# A nanobody against Immunity protein 7

The target is Immunity protein 7 of a polymorphic toxin system from Thermomonosporaceae.

Target sequence, possibly one domain of the protein: MAEWALRAETAAGRSYDAPNEALLLRLLGELGPGNQFLVVDRLDAPNDQHYMQIYRELDGTYTIEYRTGAADQHFETGAADLRQTFTVLTGWATGSPDWREGHDWRQWPVP

Starting nanobody, numbered sequentially along the chain: QVQLVESGGGLVQPGRSLRLSCAASGYTVSNYWNAWYRQAPGKQRELVASIDSYGITNYADSVKGRFTISRDNGKNTVYLQMNSLKPEDTAVYYCNVFSRRYWGQGTQVTVSS

Predicted starting complex, target first:
């Protein structure tokens, strides 16, 4: 599935090495009360600053965030439903050049 | 903009209690997932307790029944009440918001005779 070594972790405390697409879809579907986020890390990256996080908002929409190496390289967008979110996550996880397309990404302020 | 300041650490005897505080600014604590992590010398940082925007809490198995995470929205502060402390709880404790995004500088807890 991915050319990167990945680990998925959830707010409920579960951790999964080398998640495939079916598992990622299931983990996204389980987001909600008590389990509000999923984080997927690139374990083969030079540091722990290479990840995507999916956060399920109180209104049922999703916030997608990714970081590419440093706190000042942190970006977020909204997604209305699971399908949009899954497309972004799997595109990022597989290194697709187009995974950002179709979304309005906002860079986070640096602390 | 976002700042997290931990306090309340110290040296205590086994079986005693401490309350850690994480004073937050730049965001509203009740709107987001907040957590306490700890890191003992030579070990990886581990999640200790979390509270989400719904008020639902999770705890590491090693602290269940002894530690309680809570928040005071009027003070914009997240707490970790640590009861029945053991030497293995010795670590630097960090507060955290947005999973990986913002961390405090840490507060030392040492449990020793």
């Amino acid at each position: 599935m991915a050319e990167w070594a990945l680990r998925a972790e959830t707010a409920a405390g579960r951790s999964y090495d080398a998640p495939n697409e079916a598992l990622l879809l299931r983990l996204l579907g389980e987001l909600g009360p008590g389990n509000q986020f999923l984080v997927v890390d690139r374990l083969d990256a030079p540091n722990d600053q290479h990840y995507m996080q999916i956060y399920r908002e109180l209104d049922g929409t999703y916030t997608i965030e990714y970081r590419t190496g440093a706190a000042d390289q942190h970006f977020e967008t909204g997604a209305a439903d699971l399908r949009q979110t899954f497309t972004v996550l799997t595109g990022w996880a597989t290194g697709s050049p187009d995974w950002r397309e179709g979304h309005d990404w906002r860079q986070w302020p640096v602390p | 903009q976002v700042q997290l300041v931990e306090s309340g650490g110290g040296l205590v005897q086994p079986g005693r209690s401490l309350r850690l505080s994480c004073a937050a600014s730049g965001y509203t604590v009740s709107n987001y997932w907040n957590a306490w992590y700890r890191q003992a010398p030579g070990k990886q940082r581990e999640l200790v307790a979390s509270i989400d925007s719904y008020g639902i809490t999770n705890y590491a198995d090693s602290v269940k029944g002894r530690f309680t995470i809570s928040r005071d929205n009027g003070k914009n502060t997240v707490y970790l009440q640590m009861n029945s402390l053991k030497p293995e709880d010795t670590a630097v404790y960090y507060c955290n918001v947005f999973s990986r995004r913002y961390w405090g500088q840490g507060t030392q807890v040492t449990v020793s005779s």

Every structure and every effect on binding described here is a computed prediction, not a measurement.

## Position 54 in CDR2

The first mutant, Tyr54→Asp, is predicted to be deleterious. It replaces an aromatic ring in the binder's CDR2 with a short, negatively charged side chain. Neither it nor the starting design settles into a reliable pose, so contacts cannot explain the difference. The starting design remains the template, the best design so far, on which each new mutant is built.

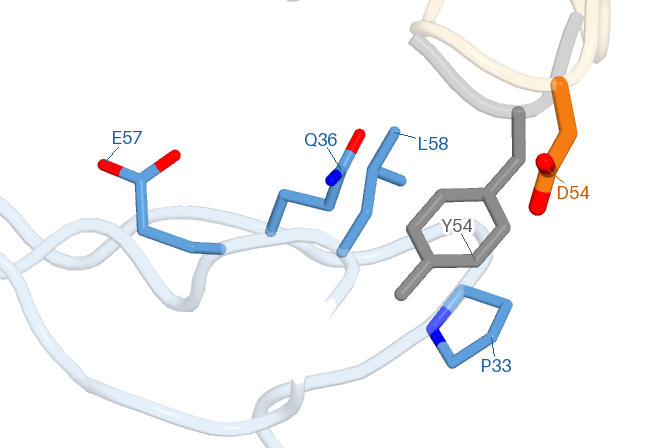
Tyr54→Asp with target Pro33, Gln36, Glu57 and Leu58; in the close-ups the old side chain is gray, the new one orange and the target's residues blue. Only one of the repeated predictions is pictured each time, with dashes for its possible hydrogen bonds; the text follows the consensus of the predictions, so the two can differ.

Tyr54→Val is predicted to be neutral. Valine is small, branched and nonpolar, but the placement of the binder is still too uncertain to say what it touches. The template keeps its tyrosine.

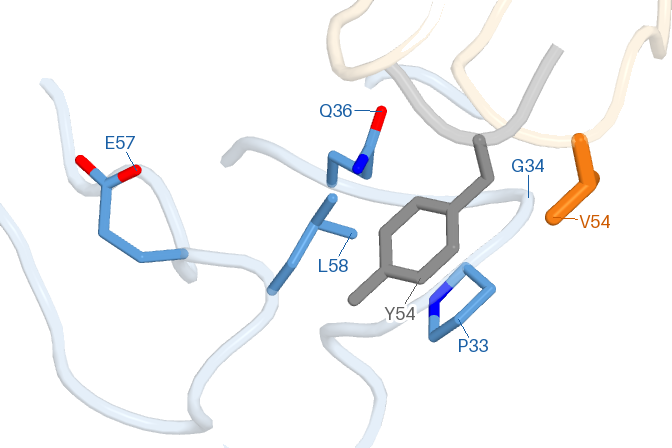
Tyr54→Val with target Pro33, Gly34, Gln36 and Leu58.

## The CDR3 loop

For Arg100→Leu, the predicted effect is deleterious. The edit removes a positive charge from CDR3 and leaves a shorter, hydrophobic side chain. With no dependable pose before or after, the cause is unclear, and the edit is dropped.

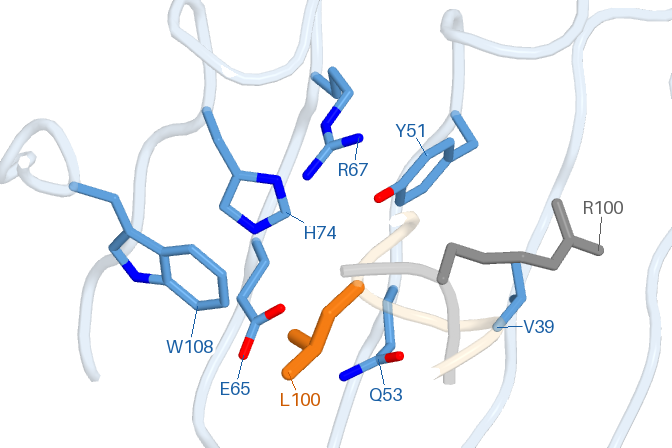
Arg100→Leu with target Val39, Tyr51, Gln53 and Arg67.

Ser99→Arg is predicted to be beneficial, and a well-defined pose appears for the first time. The binder's Arg99 forms salt bridges with target Glu65 and Glu76, lies against Glu65 and Trp108, and makes a backbone hydrogen bond with target Gln53. A long, positive side chain can reach this acidic pair where serine cannot, which plausibly outweighs having target Arg106 nearby. This mutant becomes the template.

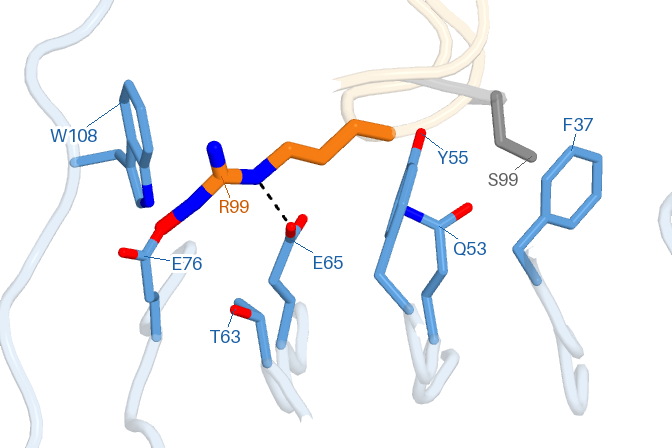
Ser99→Arg with target Gln53, Glu65, Glu76 and Trp108.

Arg101→His comes out neutral in the prediction. The arginine forms a salt bridge with target Asp41 and rests on Tyr51. Histidine gives these up, instead hydrogen-bonding to target Arg67 and packing against His74 and Trp108, while the binder's Tyr102 also gains contact with Trp108. One set of interactions seems to compensate for the other, and the template stays as it is.

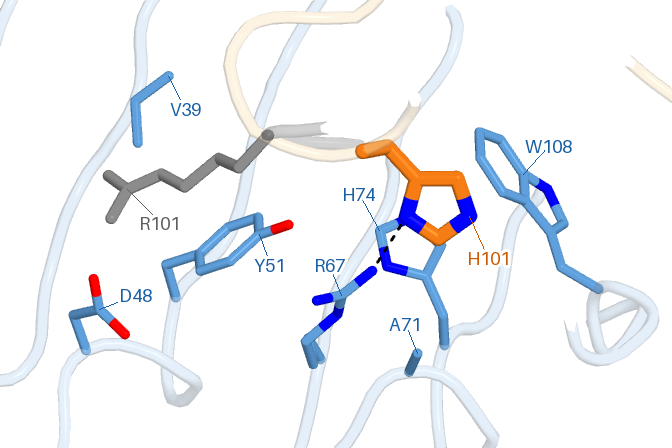
Arg101→His with target Tyr51, Arg67, His74 and Trp108.

## Contacts across the binding loops

The mutant Ser53→Tyr + Tyr54→Trp + Arg99→Pro is predicted to be deleterious, and its pose is no longer reliable. In the template, the binder's Ser53 hydrogen-bonds to target Gln36 through both backbone and side chain and touches Leu58, while Tyr54 lies against target Pro33, Gln36 and Leu58. The edits enlarge both residues, and proline at 99 removes the charge that pairs with the target's glutamates. This mutant cannot separate the three effects, and it is discarded.

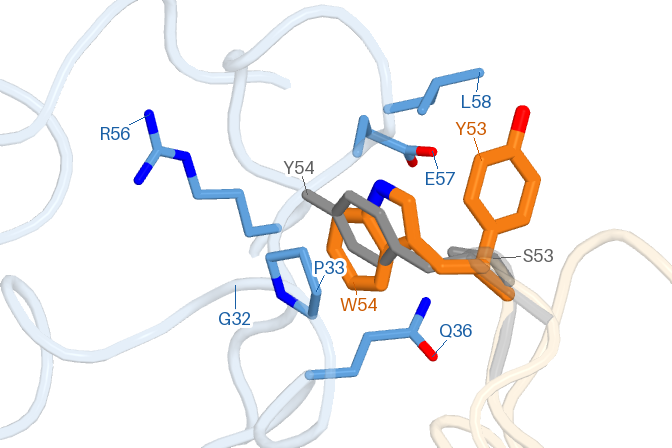
Ser53→Tyr and Tyr54→Trp with target Pro33, Gln36, Arg56 and Leu58.

Asp52→Ala + Phe98→Arg + Arg100→Gly is predicted to be strongly deleterious, again with no trustworthy pose. In CDR2, Asp52 hydrogen-bonds to the backbone of target Gly34 and packs against Gln36, and alanine cannot make that side-chain bond. In CDR3, Phe98 only grazes target Phe37, Gln53 and Tyr55, and Arg100 is similarly loose against Tyr51, Gln53 and Arg67. The lost hydrogen bond, the relocated charge and the flexibility of glycine could each contribute. None of the edits is kept.

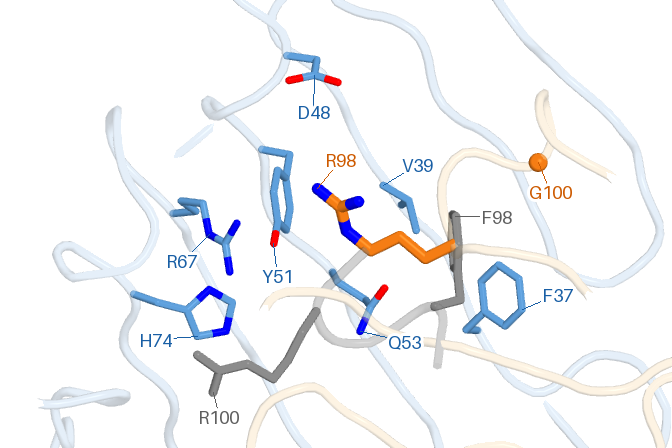
Phe98→Arg and Arg100→Gly with target Phe37, Tyr51, Gln53 and Arg67.

Arg100→Leu, now made alongside Arg99, is once more predicted to be deleterious. The pose becomes uncertain even though Arg100 has only marginal contact with the target, so direct contacts explain little. One possibility is that a long, positive side chain here helps complement an acidic target. Arg100 stays.

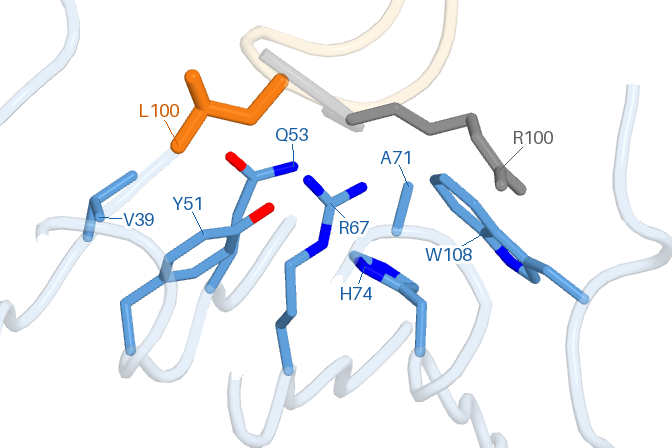
Arg100→Leu with target Val39, Tyr51, Gln53 and Arg67.

A deleterious effect is predicted for Tyr32→Ile + Tyr54→Leu + Arg100→His. The binder's Tyr32, in CDR1, only brushes target Tyr55 and Glu57, whereas Tyr54 is properly packed. The mutant swaps both rings for aliphatic groups and largely removes the charge at 100. It has no well-defined pose, the loss cannot be assigned to one edit, and the template is unchanged.

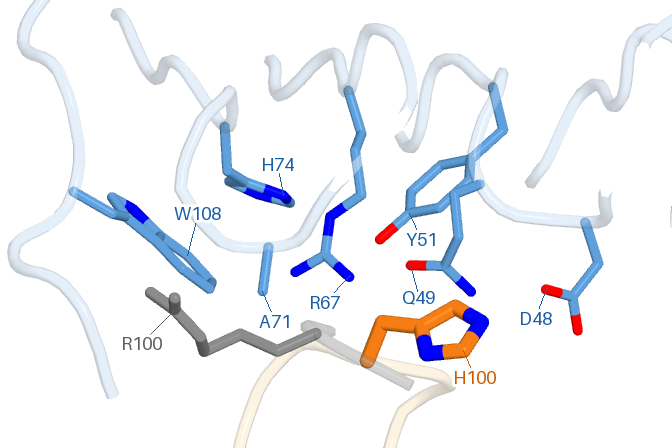
Arg100→His with target Tyr51, Arg67, His74 and Trp108.

## Position 101 in CDR3

Arg101→Ile is predicted to be deleterious. Isoleucine cannot replace the salt bridge to target Asp41, and unlike histidine it has no polar group with which to find another partner. That may be why the pose becomes unreliable. The edit is not carried forward.

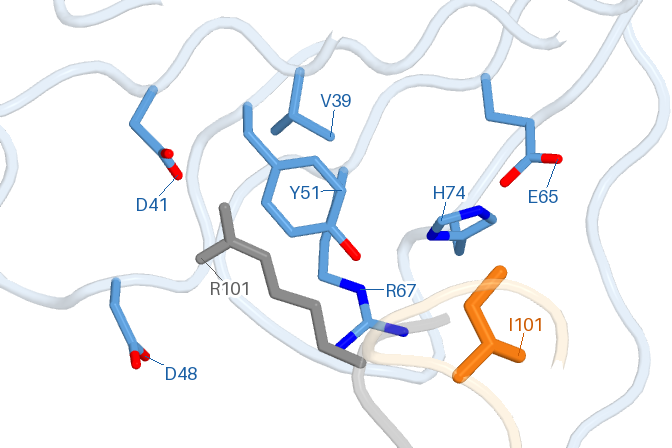
Arg101→Ile with target Val39, Asp41, Tyr51 and Arg67.

With Arg101→Gly, the prediction is also deleterious and the pose uncertain. Glycine offers neither a charge for target Asp41 nor a side chain to lay against Tyr51. Taken together, the mutants at 101 suggest a need for a sizeable side chain that can make polar interactions. The template retains arginine.

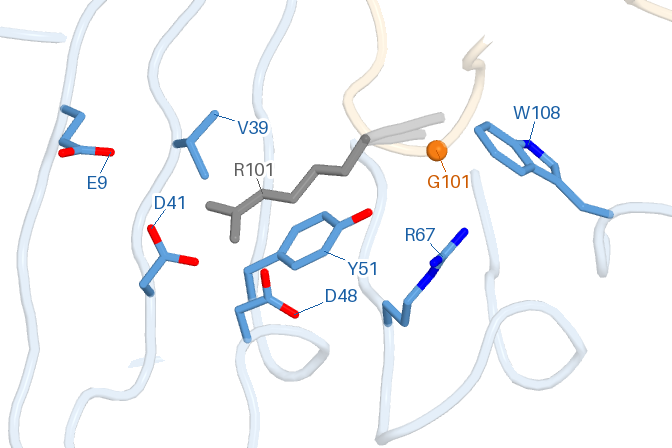
Arg101→Gly with target Val39, Asp41, Tyr51 and Trp108.

## CDR2 and the target loops around Gln36 and Leu58

Tyr54→Phe is predicted to be deleterious. Only a hydroxyl is removed, yet the binder loses its defined pose. Tyr54 packs against target Pro33, Gln36 and Leu58 with no evident hydrogen bond, so the contacts do not account for this sensitivity. The edit is set aside.

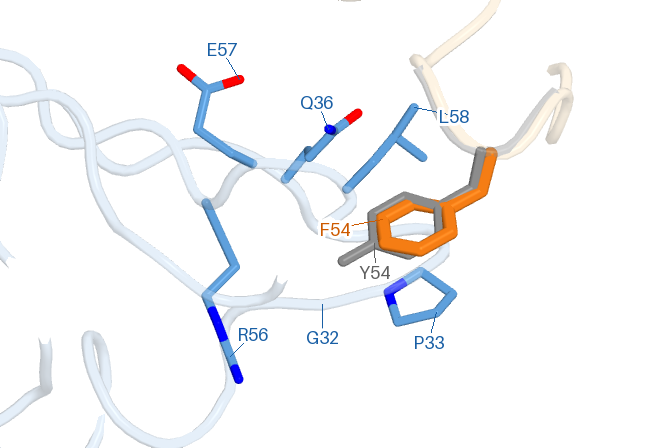
Tyr54→Phe with target Pro33, Gln36, Arg56 and Leu58.

The predicted effect of Tyr54→Arg is strongly deleterious, and no reliable pose remains. A flexible, charged chain probably covers target Pro33 and Leu58 less well than a ring does, and it would bring a positive charge near target Arg56. The template does not change.

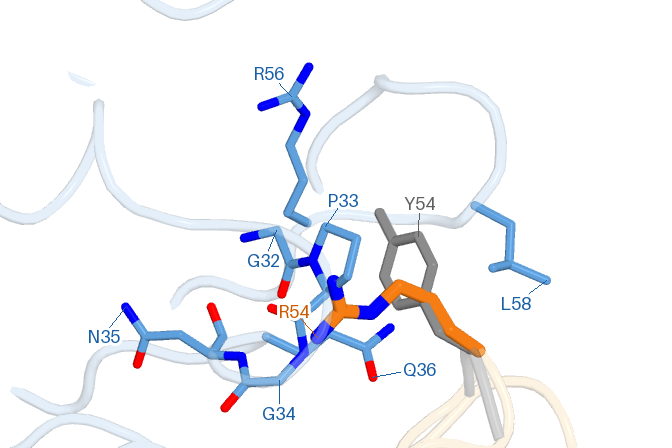
Tyr54→Arg, laid onto the earlier design's pose, with target Pro33, Gln36, Arg56 and Leu58.

Ser53→Trp is predicted to be strongly deleterious and is not kept. The small serine sits close against target Gln36 and Leu58, making two hydrogen bonds with the glutamine. Tryptophan removes the hydroxyl and probably does not fit in that space, which would explain why the pose is lost.

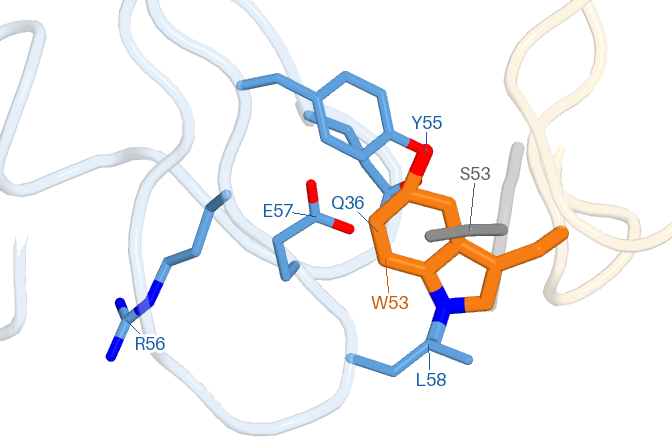
Ser53→Trp with target Gln36, Tyr55, Glu57 and Leu58.

Tyr54→Trp on its own is predicted to be beneficial. The larger ring system keeps the contacts with target Pro33, Gln36 and Leu58 and extends to Gly32 and Arg56. In CDR3, the binder's Tyr102 also comes to rest on target Trp108. Broader coverage of the two target loops is a likely reason for the gain. The result suggests that the earlier triple mutant containing Trp54 suffered from Tyr53, Pro99 or the combination. Trp54 joins the template.

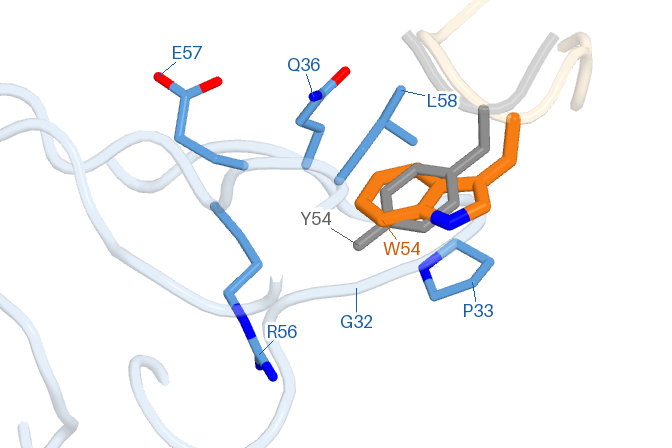
Tyr54→Trp with target Gly32, Pro33, Gln36, Arg56 and Leu58.

## CDR1 and the flank of CDR2

For Tyr32→Glu, the prediction is beneficial. In the current template the tyrosine makes only glancing contact with target Gln36 and Tyr55. Glutamate forms a hydrogen bond with Tyr55, and the binder's neighbouring Asn31 now packs against target Leu58. These gains appear to outweigh the like charge of nearby target Glu57. The edit is carried forward.

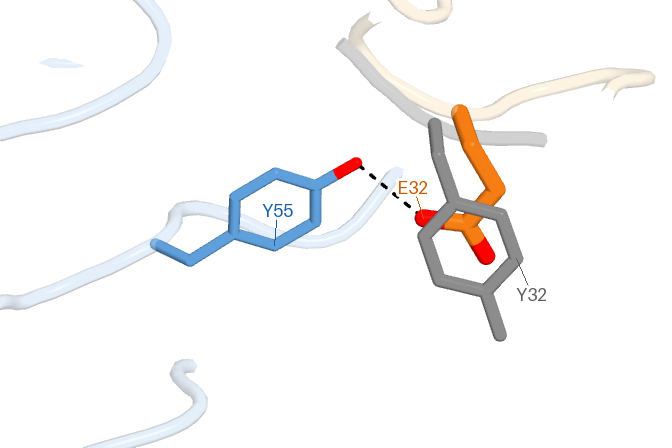
Tyr32→Glu with target Tyr55.

Ile56→Ser is predicted to be deleterious. The binder's isoleucine packs against target Pro33 and Gly34, while serine scarcely reaches them. Proline and glycine expose a surface that a nonpolar side chain can cover, so lost packing is the likely cost. Ile56 stays in the template.

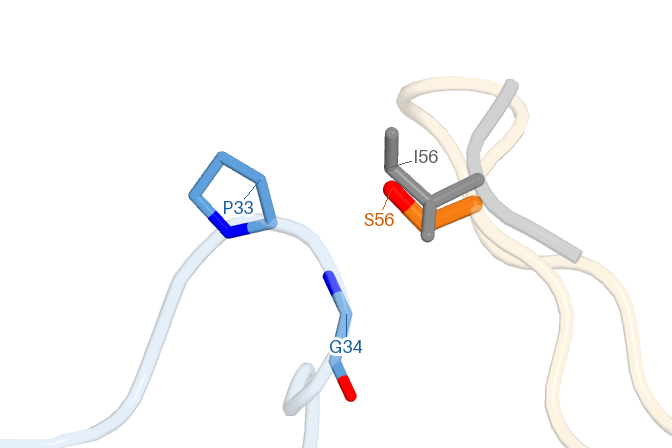
Ile56→Ser with target Pro33 and Gly34.

## CDR3 on the target's strands, and its CDR2 neighbours

Phe98→Asn + Arg99→Tyr + Arg100→Lys is predicted to be beneficial. In the template at this stage, Phe98 packs against target Phe37, Gln53 and Tyr55, but its neighbours contribute little direct contact. Arg99 has lost its earlier salt bridges and only skims target Gln53 and Tyr55, and Arg100 hardly reaches Arg67.

After the edits, all three positions engage the target's strands. Asn98 makes a backbone hydrogen bond with target Gln53, and both hydrogen-bonds to and packs against Tyr55. Tyr99 lies on target Glu9, Phe37 and Val39 and hydrogen-bonds to Glu9. Lys100 keeps a long, positive side chain, lays it along target Val39, Tyr51 and Gln53, and adds another backbone hydrogen bond with Gln53. In CDR2, Asp52 loses its packing against target Gln36. The loop as a whole seems better seated, although no single edit can be credited. All three enter the template.

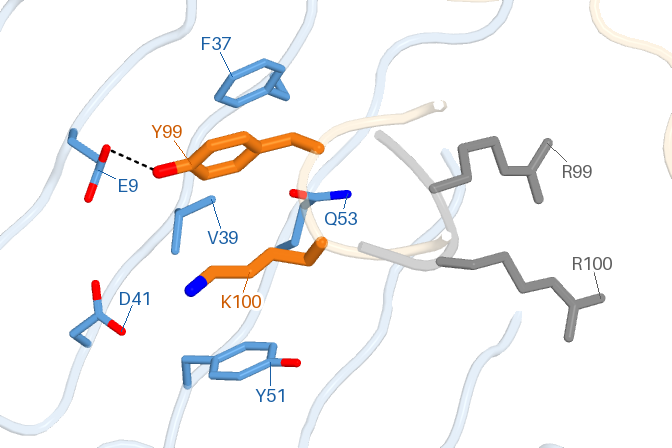
Arg99→Tyr and Arg100→Lys, with the old binder laid onto the new pose, beside target Glu9, Phe37, Val39, Tyr51 and Gln53.

Asp52→Ser + Ser53→Thr + Tyr99→Met is predicted to be strongly deleterious, and the pose is no longer dependable. Serine at 52 may be too short to reach the backbone of target Gly34. Threonine at 53 adds a methyl group close to target Gln36 and Leu58. Methionine at 99 lacks both the ring that covers target Phe37 and Val39 and the hydroxyl suited to Glu9. Their separate costs are unknown, and the mutant is discarded.

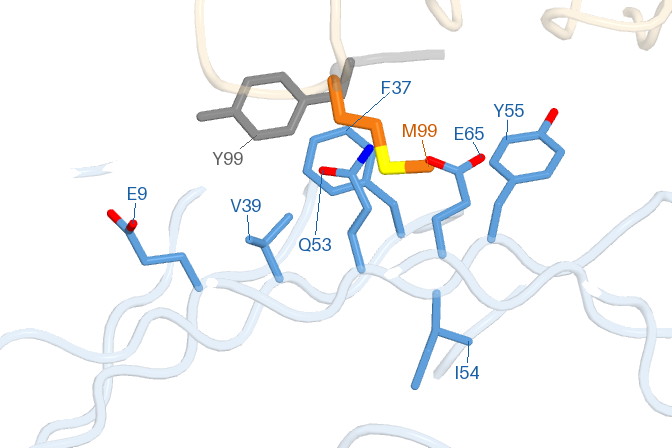
Tyr99→Met with target Glu9, Phe37, Val39 and Gln53.

## The whole interface

The best design overall carries Tyr32→Glu + Tyr54→Trp + Phe98→Asn + Ser99→Tyr + Arg100→Lys relative to the start. Together these edits are predicted to be strongly beneficial, and the modelled interface is well defined.

Final nanobody: QVQLVESGGGLVQPGRSLRLSCAASGYTVSNEWNAWYRQAPGKQRELVASIDSWGITNYADSVKGRFTISRDNGKNTVYLQMNSLKPEDTAVYYCNVNYKRYWGQGTQVTVSS

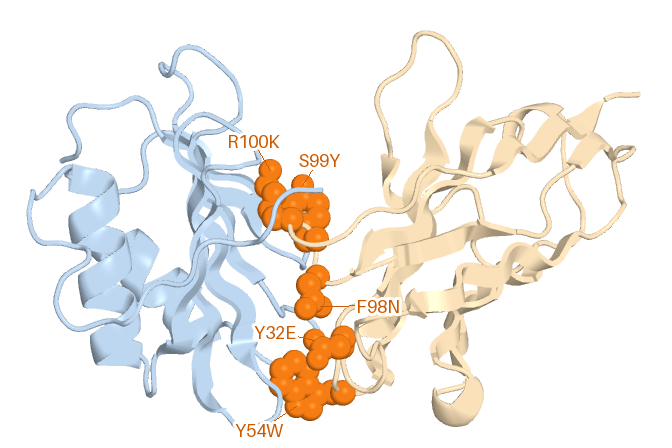
The final complex, with the target pale blue, the binder pale orange and the side chains that differ from the start shown as orange spheres.

In CDR1, the predictions favor a hydrogen-bonding partner for target Tyr55 at position 32, where glutamate serves despite nearby Glu57. Beside it, Asn31 touches target Leu58. The binder's Trp33, never edited, packs against target Gln36, Phe37 and Tyr55 and makes a backbone hydrogen bond with Tyr55.

In CDR2, they favor small polar residues followed by larger packing groups. Asp52 bonds to the backbone of target Gly34, and Ser53 bonds to Gln36. Trp54 spans the target loops bearing Pro33 and Leu58, and the nonpolar Ile56 covers Pro33 and Gly34. Bulk at 53, a charge at 54 and a small polar residue at 56 are disfavored, and phenylalanine is a poor substitute for the ring at 54.

In CDR3, they favor Asn98, Tyr99 and Lys100 as a set, with backbone hydrogen bonds to target Gln53, an aromatic ring over Phe37 and Val39, and hydrogen bonds to Glu9 and Tyr55. Arg101 now forms the salt bridges with target Glu65 and Glu76 that Arg99 once made, and both it and Tyr102 pack against target Trp108. The predictions thus favor a positive side chain within reach of that acidic pair, though the position supplying it can shift. They argue against leucine at 100 and against isoleucine or glycine at 101.